Client: The target is a bacterial phosphinothricin N-acetyltransferase: MSITIQNAKEVDLPQLLAIYAPYVEKTAISFEYQAPNLQEFSQRWQSISQTYPYLVAKQDDHILGYAYASPFHPREAYQWLAEITIYLAPHAQGKGIGRLLYQNLGTCLKAQGIVTVLACIATTEHPDDYLTNKSLDFHKHLGFKEIGHFKKSGYKFGHWYDMKWLEKDLAKKSDQPQPIKKFRESKLFQGL

The starting design is an 84-residue minibinder: GIEDLTDEQVEELIAIYSQLFRETAKAFFFVASELDKFQKSKEGKTNKAKEQRYKRARDRLLKKLKAVFKTLLALERERERRRQ

Predicted structure:
Amino acid sequence: MSITIQNAKEVDLPQLLAIYAPYVEKTAISFEYQAPNLQEFSQRWQSISQTYPYLVAKQDDHILGYAYASPFHPREAYQWLAEITIYLAPHAQGKGIGRLLYQNLGTCLKAQGIVTVLACIATTEHPDDYLTNKSLDFHKHLGFKEIGHFKKSGYKFGHWYDMKWLEKDLAKKSDQPQPIKKFRESKLFQGL
Amino acid sequence: GIEDLTDEQVEELIAIYSQLFRETAKAFFFVASELDKFQKSKEGKTNKAKEQRYKRARDRLLKKLKAVFKTLLALERERERRRQ
């Protein structure tokens, strides 16, 4: 019954999409209006995985959640910052899975040269059926600090929701940073 | 095979398999949640036969979910091929 962290594989995609689609269809946690079709979801995974960690938490063959990183911005000057994203299966919430995923993701990102991670989180002053501030609280408990608040910046389900950007440093920002390394070329990739 | 289907048949099957994927995913997570609750309950500490019935149901739904996903992805790729 042990929980392991592994690289996401193609065989995992059915469970990953099954986890993600309800966040799109039933919540404002994702600002997408329609869940991606299978081809688009697969392509997103392939594209991200070429450079960044894309991790799953597994118990046997059953995925409890996943987390990945993507570029903060495509221009090379931003290469040392990454945006991170996490989704948990419904029955896996409140069990420390998110902390485990983010701890492993941070270790992977630090090893490839990422110095700061960012999370973009939908928030609301008035929790409703589509959004609470549970994700905001989760990130703050993990040491993320709020660095921006965009009021009424996302519209979904007939409501305006806020967007907050949170930040966590992984490493000191060197005066002469080395270019980031692709995660799949690292020793840590081989061990997952 | 899929390549022999009409464009209308491909679209119809995509709609059918999209709905089947969503329903299978819902059932899978429902059973997974019920198994989790059972394992935490007093009965769940001792009734291994019932625990195994939950696990088999969950595993069957996961196998179905993977099969539906594979079929739906093939249909989506065929639609995209025809549009090129």

What does the site look like?

Consultant: It is mostly helical. Target P14, L17, A18 and L38 offer nonpolar surface, with polar residues such as Q15, Q39, H62 and H91 around them. The binder's first helix lays F21, A25, F28 and F29 against the site, while its third helix runs from R58, beside target H62, to E76, beside target L38 and Q39. All structures and binding effects here are model predictions, so experiments could show something different.

Client: In the first round, if F69V were the only difference from the starting design, would binding remain the same?

Consultant: No, it is predicted to decrease sharply. Binder F69, in the third helix, rests against target L13, P14, L17 and L38. With valine there, the binder cannot be placed on the target with confidence, so there are no new contacts to compare. A short, branched side chain probably cannot span that nonpolar patch as the ring does. The starting design remains our baseline, the best design so far.

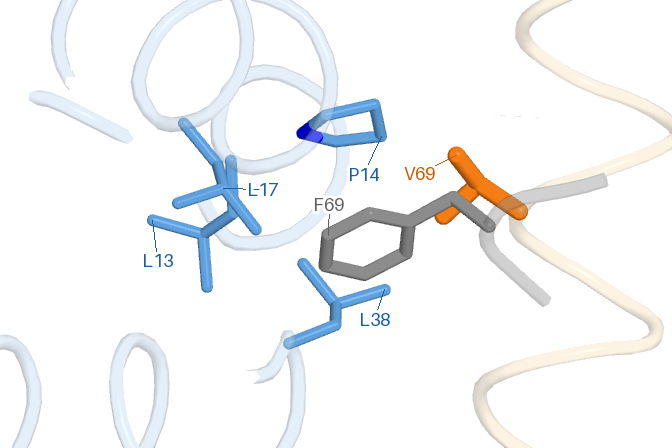
F69V beside target L13, P14, L17 and L38, with the old side chain in gray, the new one in orange and target residues in blue. Dashes in these pictures mark polar contacts in a single prediction; the discussion ignores those that don't recur across predictions.

Client: If we make L65F, do we lose affinity?

Consultant: Yes, predicted affinity falls a long way. Binder L65 sits a helical turn from F69 and contacts target P14 and Q15. The phenylalanine variant has no reliable modelled pose. Both side chains are hydrophobic, so the likely trouble is size or shape: a rigid ring may not fit where leucine does. The baseline keeps L65.

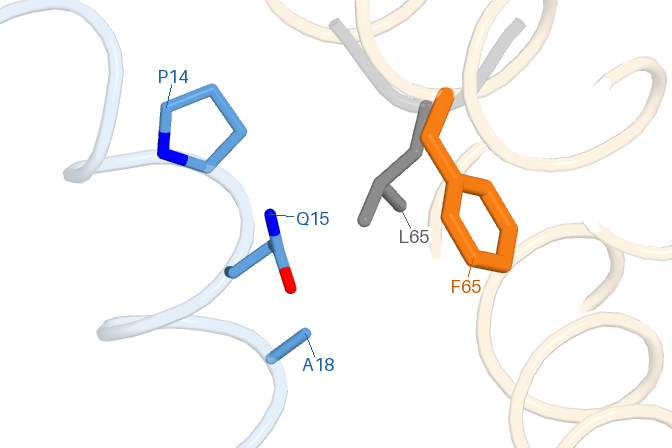
L65F, with the variant laid onto the earlier design's pose, beside target P14, Q15 and A18.

Client: Does the F28Y variant still hold onto the target as well as before?

Consultant: Yes, and it is predicted to hold far better. Binder F28, in the first helix, lies against target H62. Tyrosine keeps that packing and adds hydrogen bonds to target Q15 and H62. Binder L62 also gains contact with target D61 and H62. The only chemical addition is a hydroxyl, which seems well suited to a spot where the ring has polar neighbours within reach. F28Y joins the baseline.

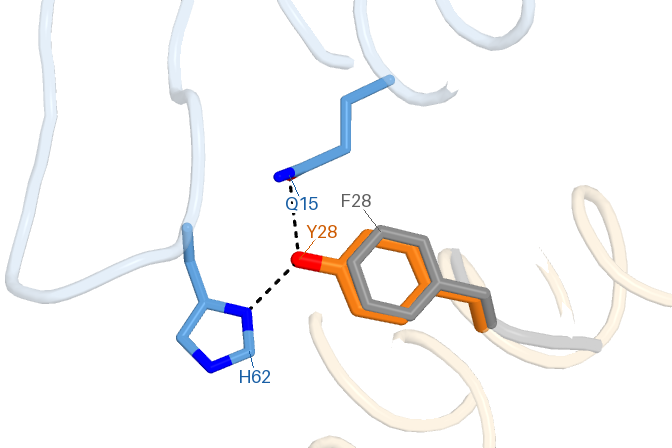
F28Y beside target Q15 and H62.

Client: Is binding lost with R22K?

Consultant: No, it is preserved in the prediction. Binder R22, in the first helix, only grazes target E25, whereas lysine forms a salt bridge with it. That brings no clear benefit, perhaps because pairing charges at a surface does little more than repay the cost of displacing their water. The baseline keeps R22.

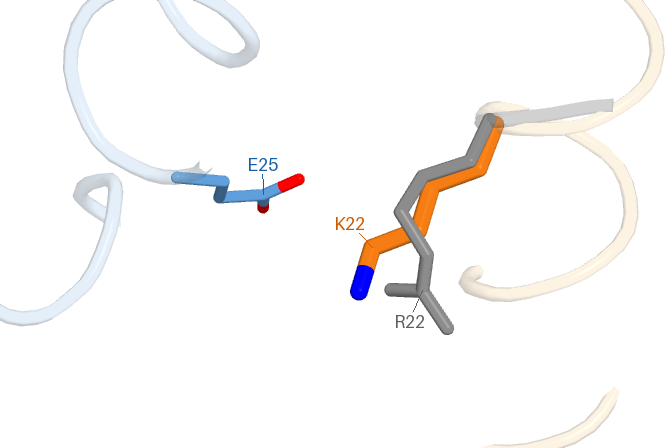
R22K beside target E25.

Client: Give a verdict on R77K: tighter, looser, or same binding?

Consultant: About the same, as modelled. Binder R77 lies toward the end of the third helix and makes only glancing contact with target Q39, as does the lysine. Exchanging one long, positive side chain for another at the rim apparently changes little. R77 stays.

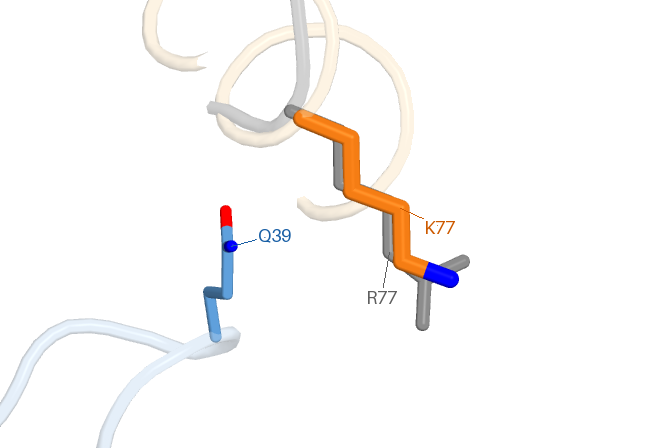
R77K beside target Q39.

Client: Evaluate the effect of A32Y on the binder's affinity for the target.

Consultant: There is no discernible effect on computed affinity. Binder A32, in the first helix, touches target H91. Tyrosine keeps that contact and reaches target H62 as well. There seems to be room for a ring here, but covering more surface does not by itself improve a design. The baseline keeps A32.

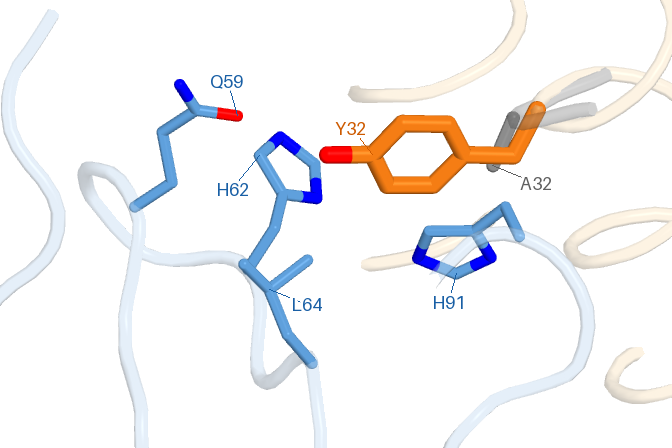
A32Y beside target Q59, H62, L64 and H91.

Client: If K55R were the only difference from the baseline, would binding remain the same?

Consultant: Yes, it is expected to stay about the same. Binder K55, in the third helix, has no lasting contact with the target, and arginine merely brushes target M1. The charge is unchanged, and the position is probably too peripheral for the difference in shape to matter. The edit is not carried forward.

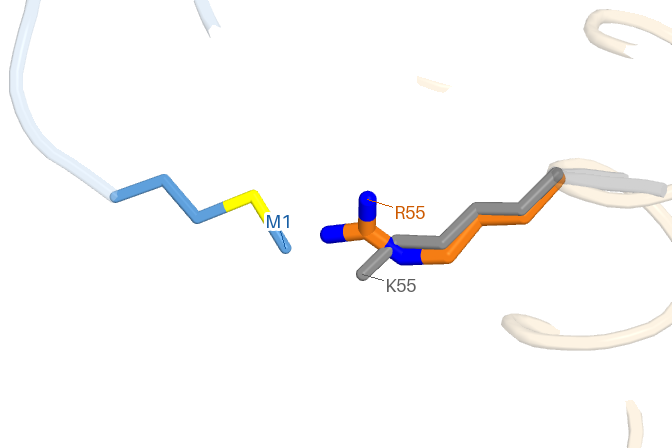
K55R beside target M1.

Client: If we make L73W, do we lose affinity?

Consultant: No, predicted affinity is kept at about the same level. Binder L73, in the third helix, sits against target L38 and Q39. Tryptophan touches both and extends to target S42. Elsewhere, binder F29 picks up target A89, while binder L65 loses its packing against target P14. These gains and losses may cancel out. The baseline keeps L73.

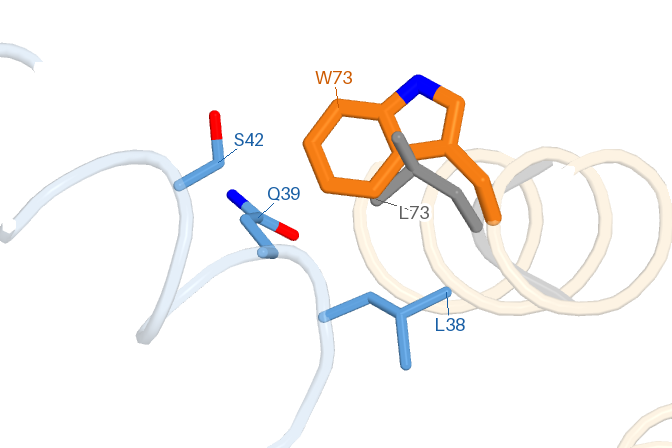
L73W beside target L38, Q39 and S42.

Client: Does the L72G variant still hold onto the target as well as before?

Consultant: Yes, and even better, according to the prediction. Binder L72, in the third helix, leans on target L38, which glycine hardly reaches. Meanwhile, binder K66 gains packing against target V11, and binder R77 against target Q39.

Glycine usually destabilizes a helix, and here it also gives up a hydrophobic contact. Removing the bulk may let this helix settle differently against the target, though the contacts do not establish that. L72G joins F28Y in the baseline.

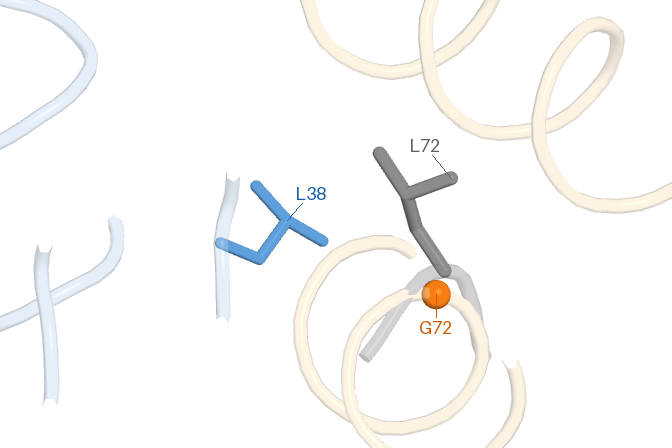
L72G beside target L38.

Client: On this baseline, is binding lost with L65F?

Consultant: Yes, predicted binding declines. This time there is a pose to inspect: the ring keeps leucine's contacts with target P14 and Q15 and adds target A18, while binder F69 picks up target L17. However, binder A25 loses target A18, binder Y28 loses its hydrogen bond to target Q15, and binder K66 loses target V11. The ring appears to make room at its neighbours' expense, which would also fit the earlier round with this edit. L65 stays.

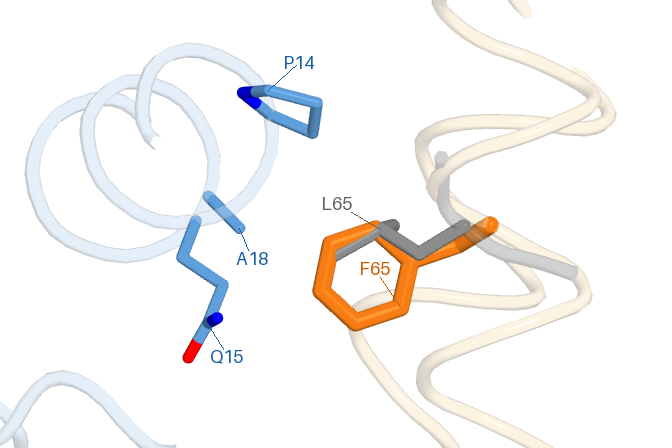
L65F beside target P14, Q15 and A18.

Client: What is the verdict on F21I: tighter, looser, or the same?

Consultant: Much looser, as modelled. Binder F21, in the first helix, covers target P14, L17 and A18. Isoleucine gives those up and touches target L38 instead, and binder L65 loses contact with target Q15. Being hydrophobic is apparently not enough here, and the patch probably needs the ring's reach and broad face. The baseline keeps F21.

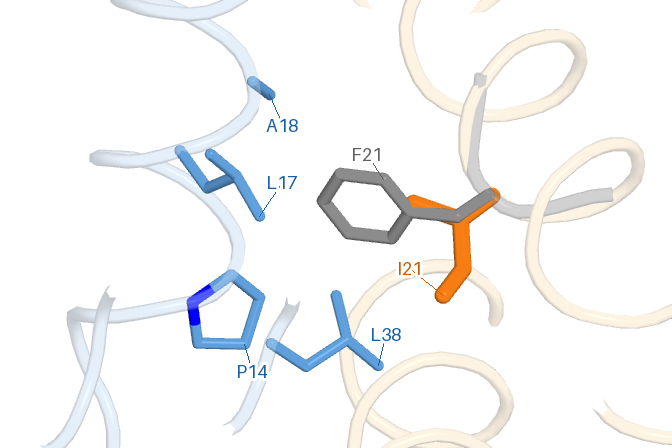
F21I beside target P14, L17, A18 and L38.

Client: Evaluate the effect of E76K on affinity.

Consultant: Computed affinity decreases greatly. Binder E76, in the third helix, lies against target N37 and L38 and hydrogen-bonds to the backbone of target L38 and Q39. Lysine retains only the contact with N37, and binder R77 loses its packing against target Q39.

Target L38 and Q39 begin a helix, where backbone NH groups typically lack partners and a negative charge is welcome. Glutamate probably caps that helix end, whereas lysine cannot accept those hydrogen bonds and brings the opposite charge. E76 stays.

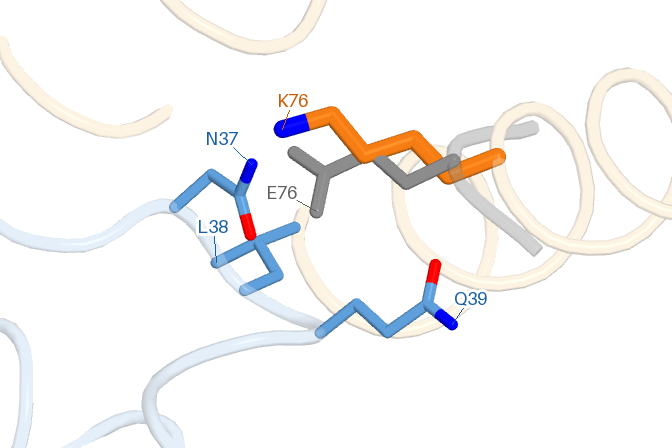
E76K beside target N37, L38 and Q39.

Client: If E80D were the only difference from the baseline, would binding remain the same?

Consultant: Yes, it is predicted to be much the same. Binder E80, near the end of the third helix, rests on target Q39. The shorter aspartate only skims it, while binder R77 gains a hydrogen bond to that same glutamine, possibly making up the difference. The baseline keeps E80.

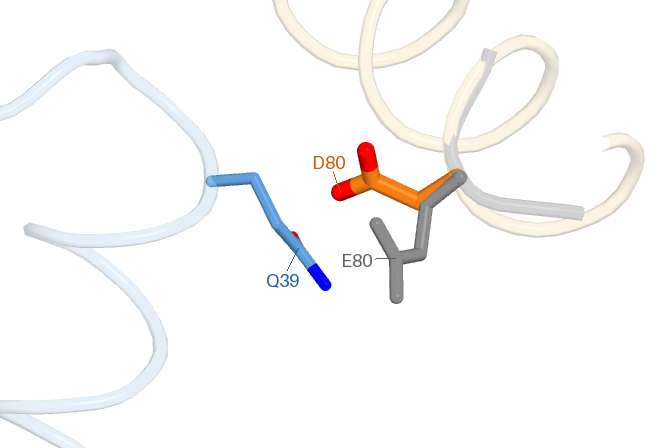
E80D beside target Q39.

Client: If we make A32F, do we lose affinity?

Consultant: No, modelled affinity holds about level. Where binder A32 touches only target H91, phenylalanine reaches from the first helix to both H91 and H62 on the target, just as tyrosine does. With or without a hydroxyl, a ring here seems to be tolerated but to add little. A32 stays.

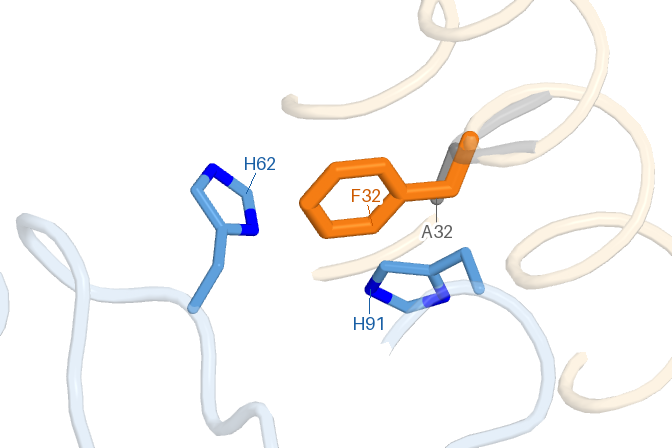
A32F beside target H62 and H91.

Client: Does the E76G variant still hold onto the target as well as before?

Consultant: No, it is predicted to hold on less well. Glycine at this third-helix position scarcely meets target Q39, and it loses glutamate's packing against target N37 and L38 along with the backbone hydrogen bonds. Binder F21 gains contact with target L38, apparently without compensating. The setback is smaller than with E76K, which suggests that removing the cap is costly and putting a positive charge there costs more. The baseline keeps E76.

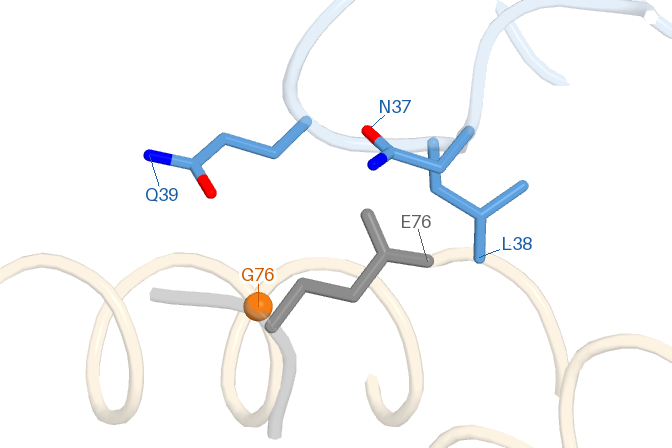
E76G beside target N37, L38 and Q39.

Client: Which design comes out best overall?

Consultant: The one carrying F28Y and L72G. It is predicted to bind far better than the starting design, and its interface is modelled with confidence.

Its sequence is: GIEDLTDEQVEELIAIYSQLFRETAKAYFFVASELDKFQKSKEGKTNKAKEQRYKRARDRLLKKLKAVFKTGLALERERERRRQ

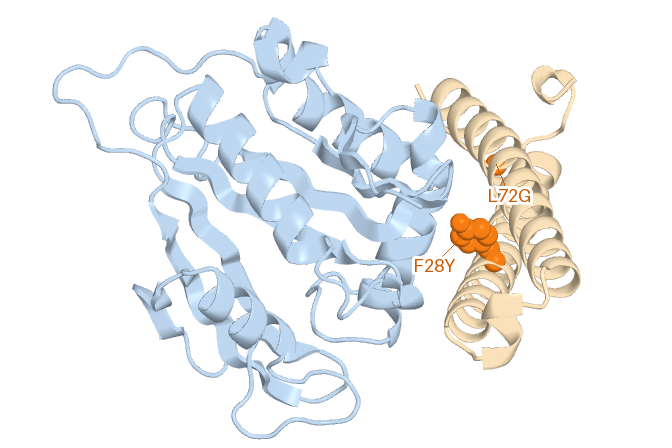
The whole final complex, with the target in pale blue, the binder in pale orange and the F28Y and L72G positions as orange spheres.

Client: So what does this target want from a binder?

Consultant: The predictions favor phenylalanine at binder positions 21 and 69, covering the nonpolar surface around target P14, with leucine at position 65. They also favor well-placed polar groups: tyrosine at binder 28, hydrogen-bonding to target Q15 and H62, and glutamate at binder 76, meeting the backbone of target L38 and Q39. Glycine fares better than leucine at binder 72, though the reason is uncertain. Binder F29, D36, R58 and D59 also contact the target, but no round tests their importance.

The edges look more permissive. Conservative swaps at binder 22, 55, 77 and 80, and large rings at 32 and 73, leave predicted binding about where it is, even when they add contacts. What the predictions advise against is trading the rings at binder 21 or 69 for smaller branched side chains, crowding position 65 with a ring, and removing or reversing the negative charge at 76.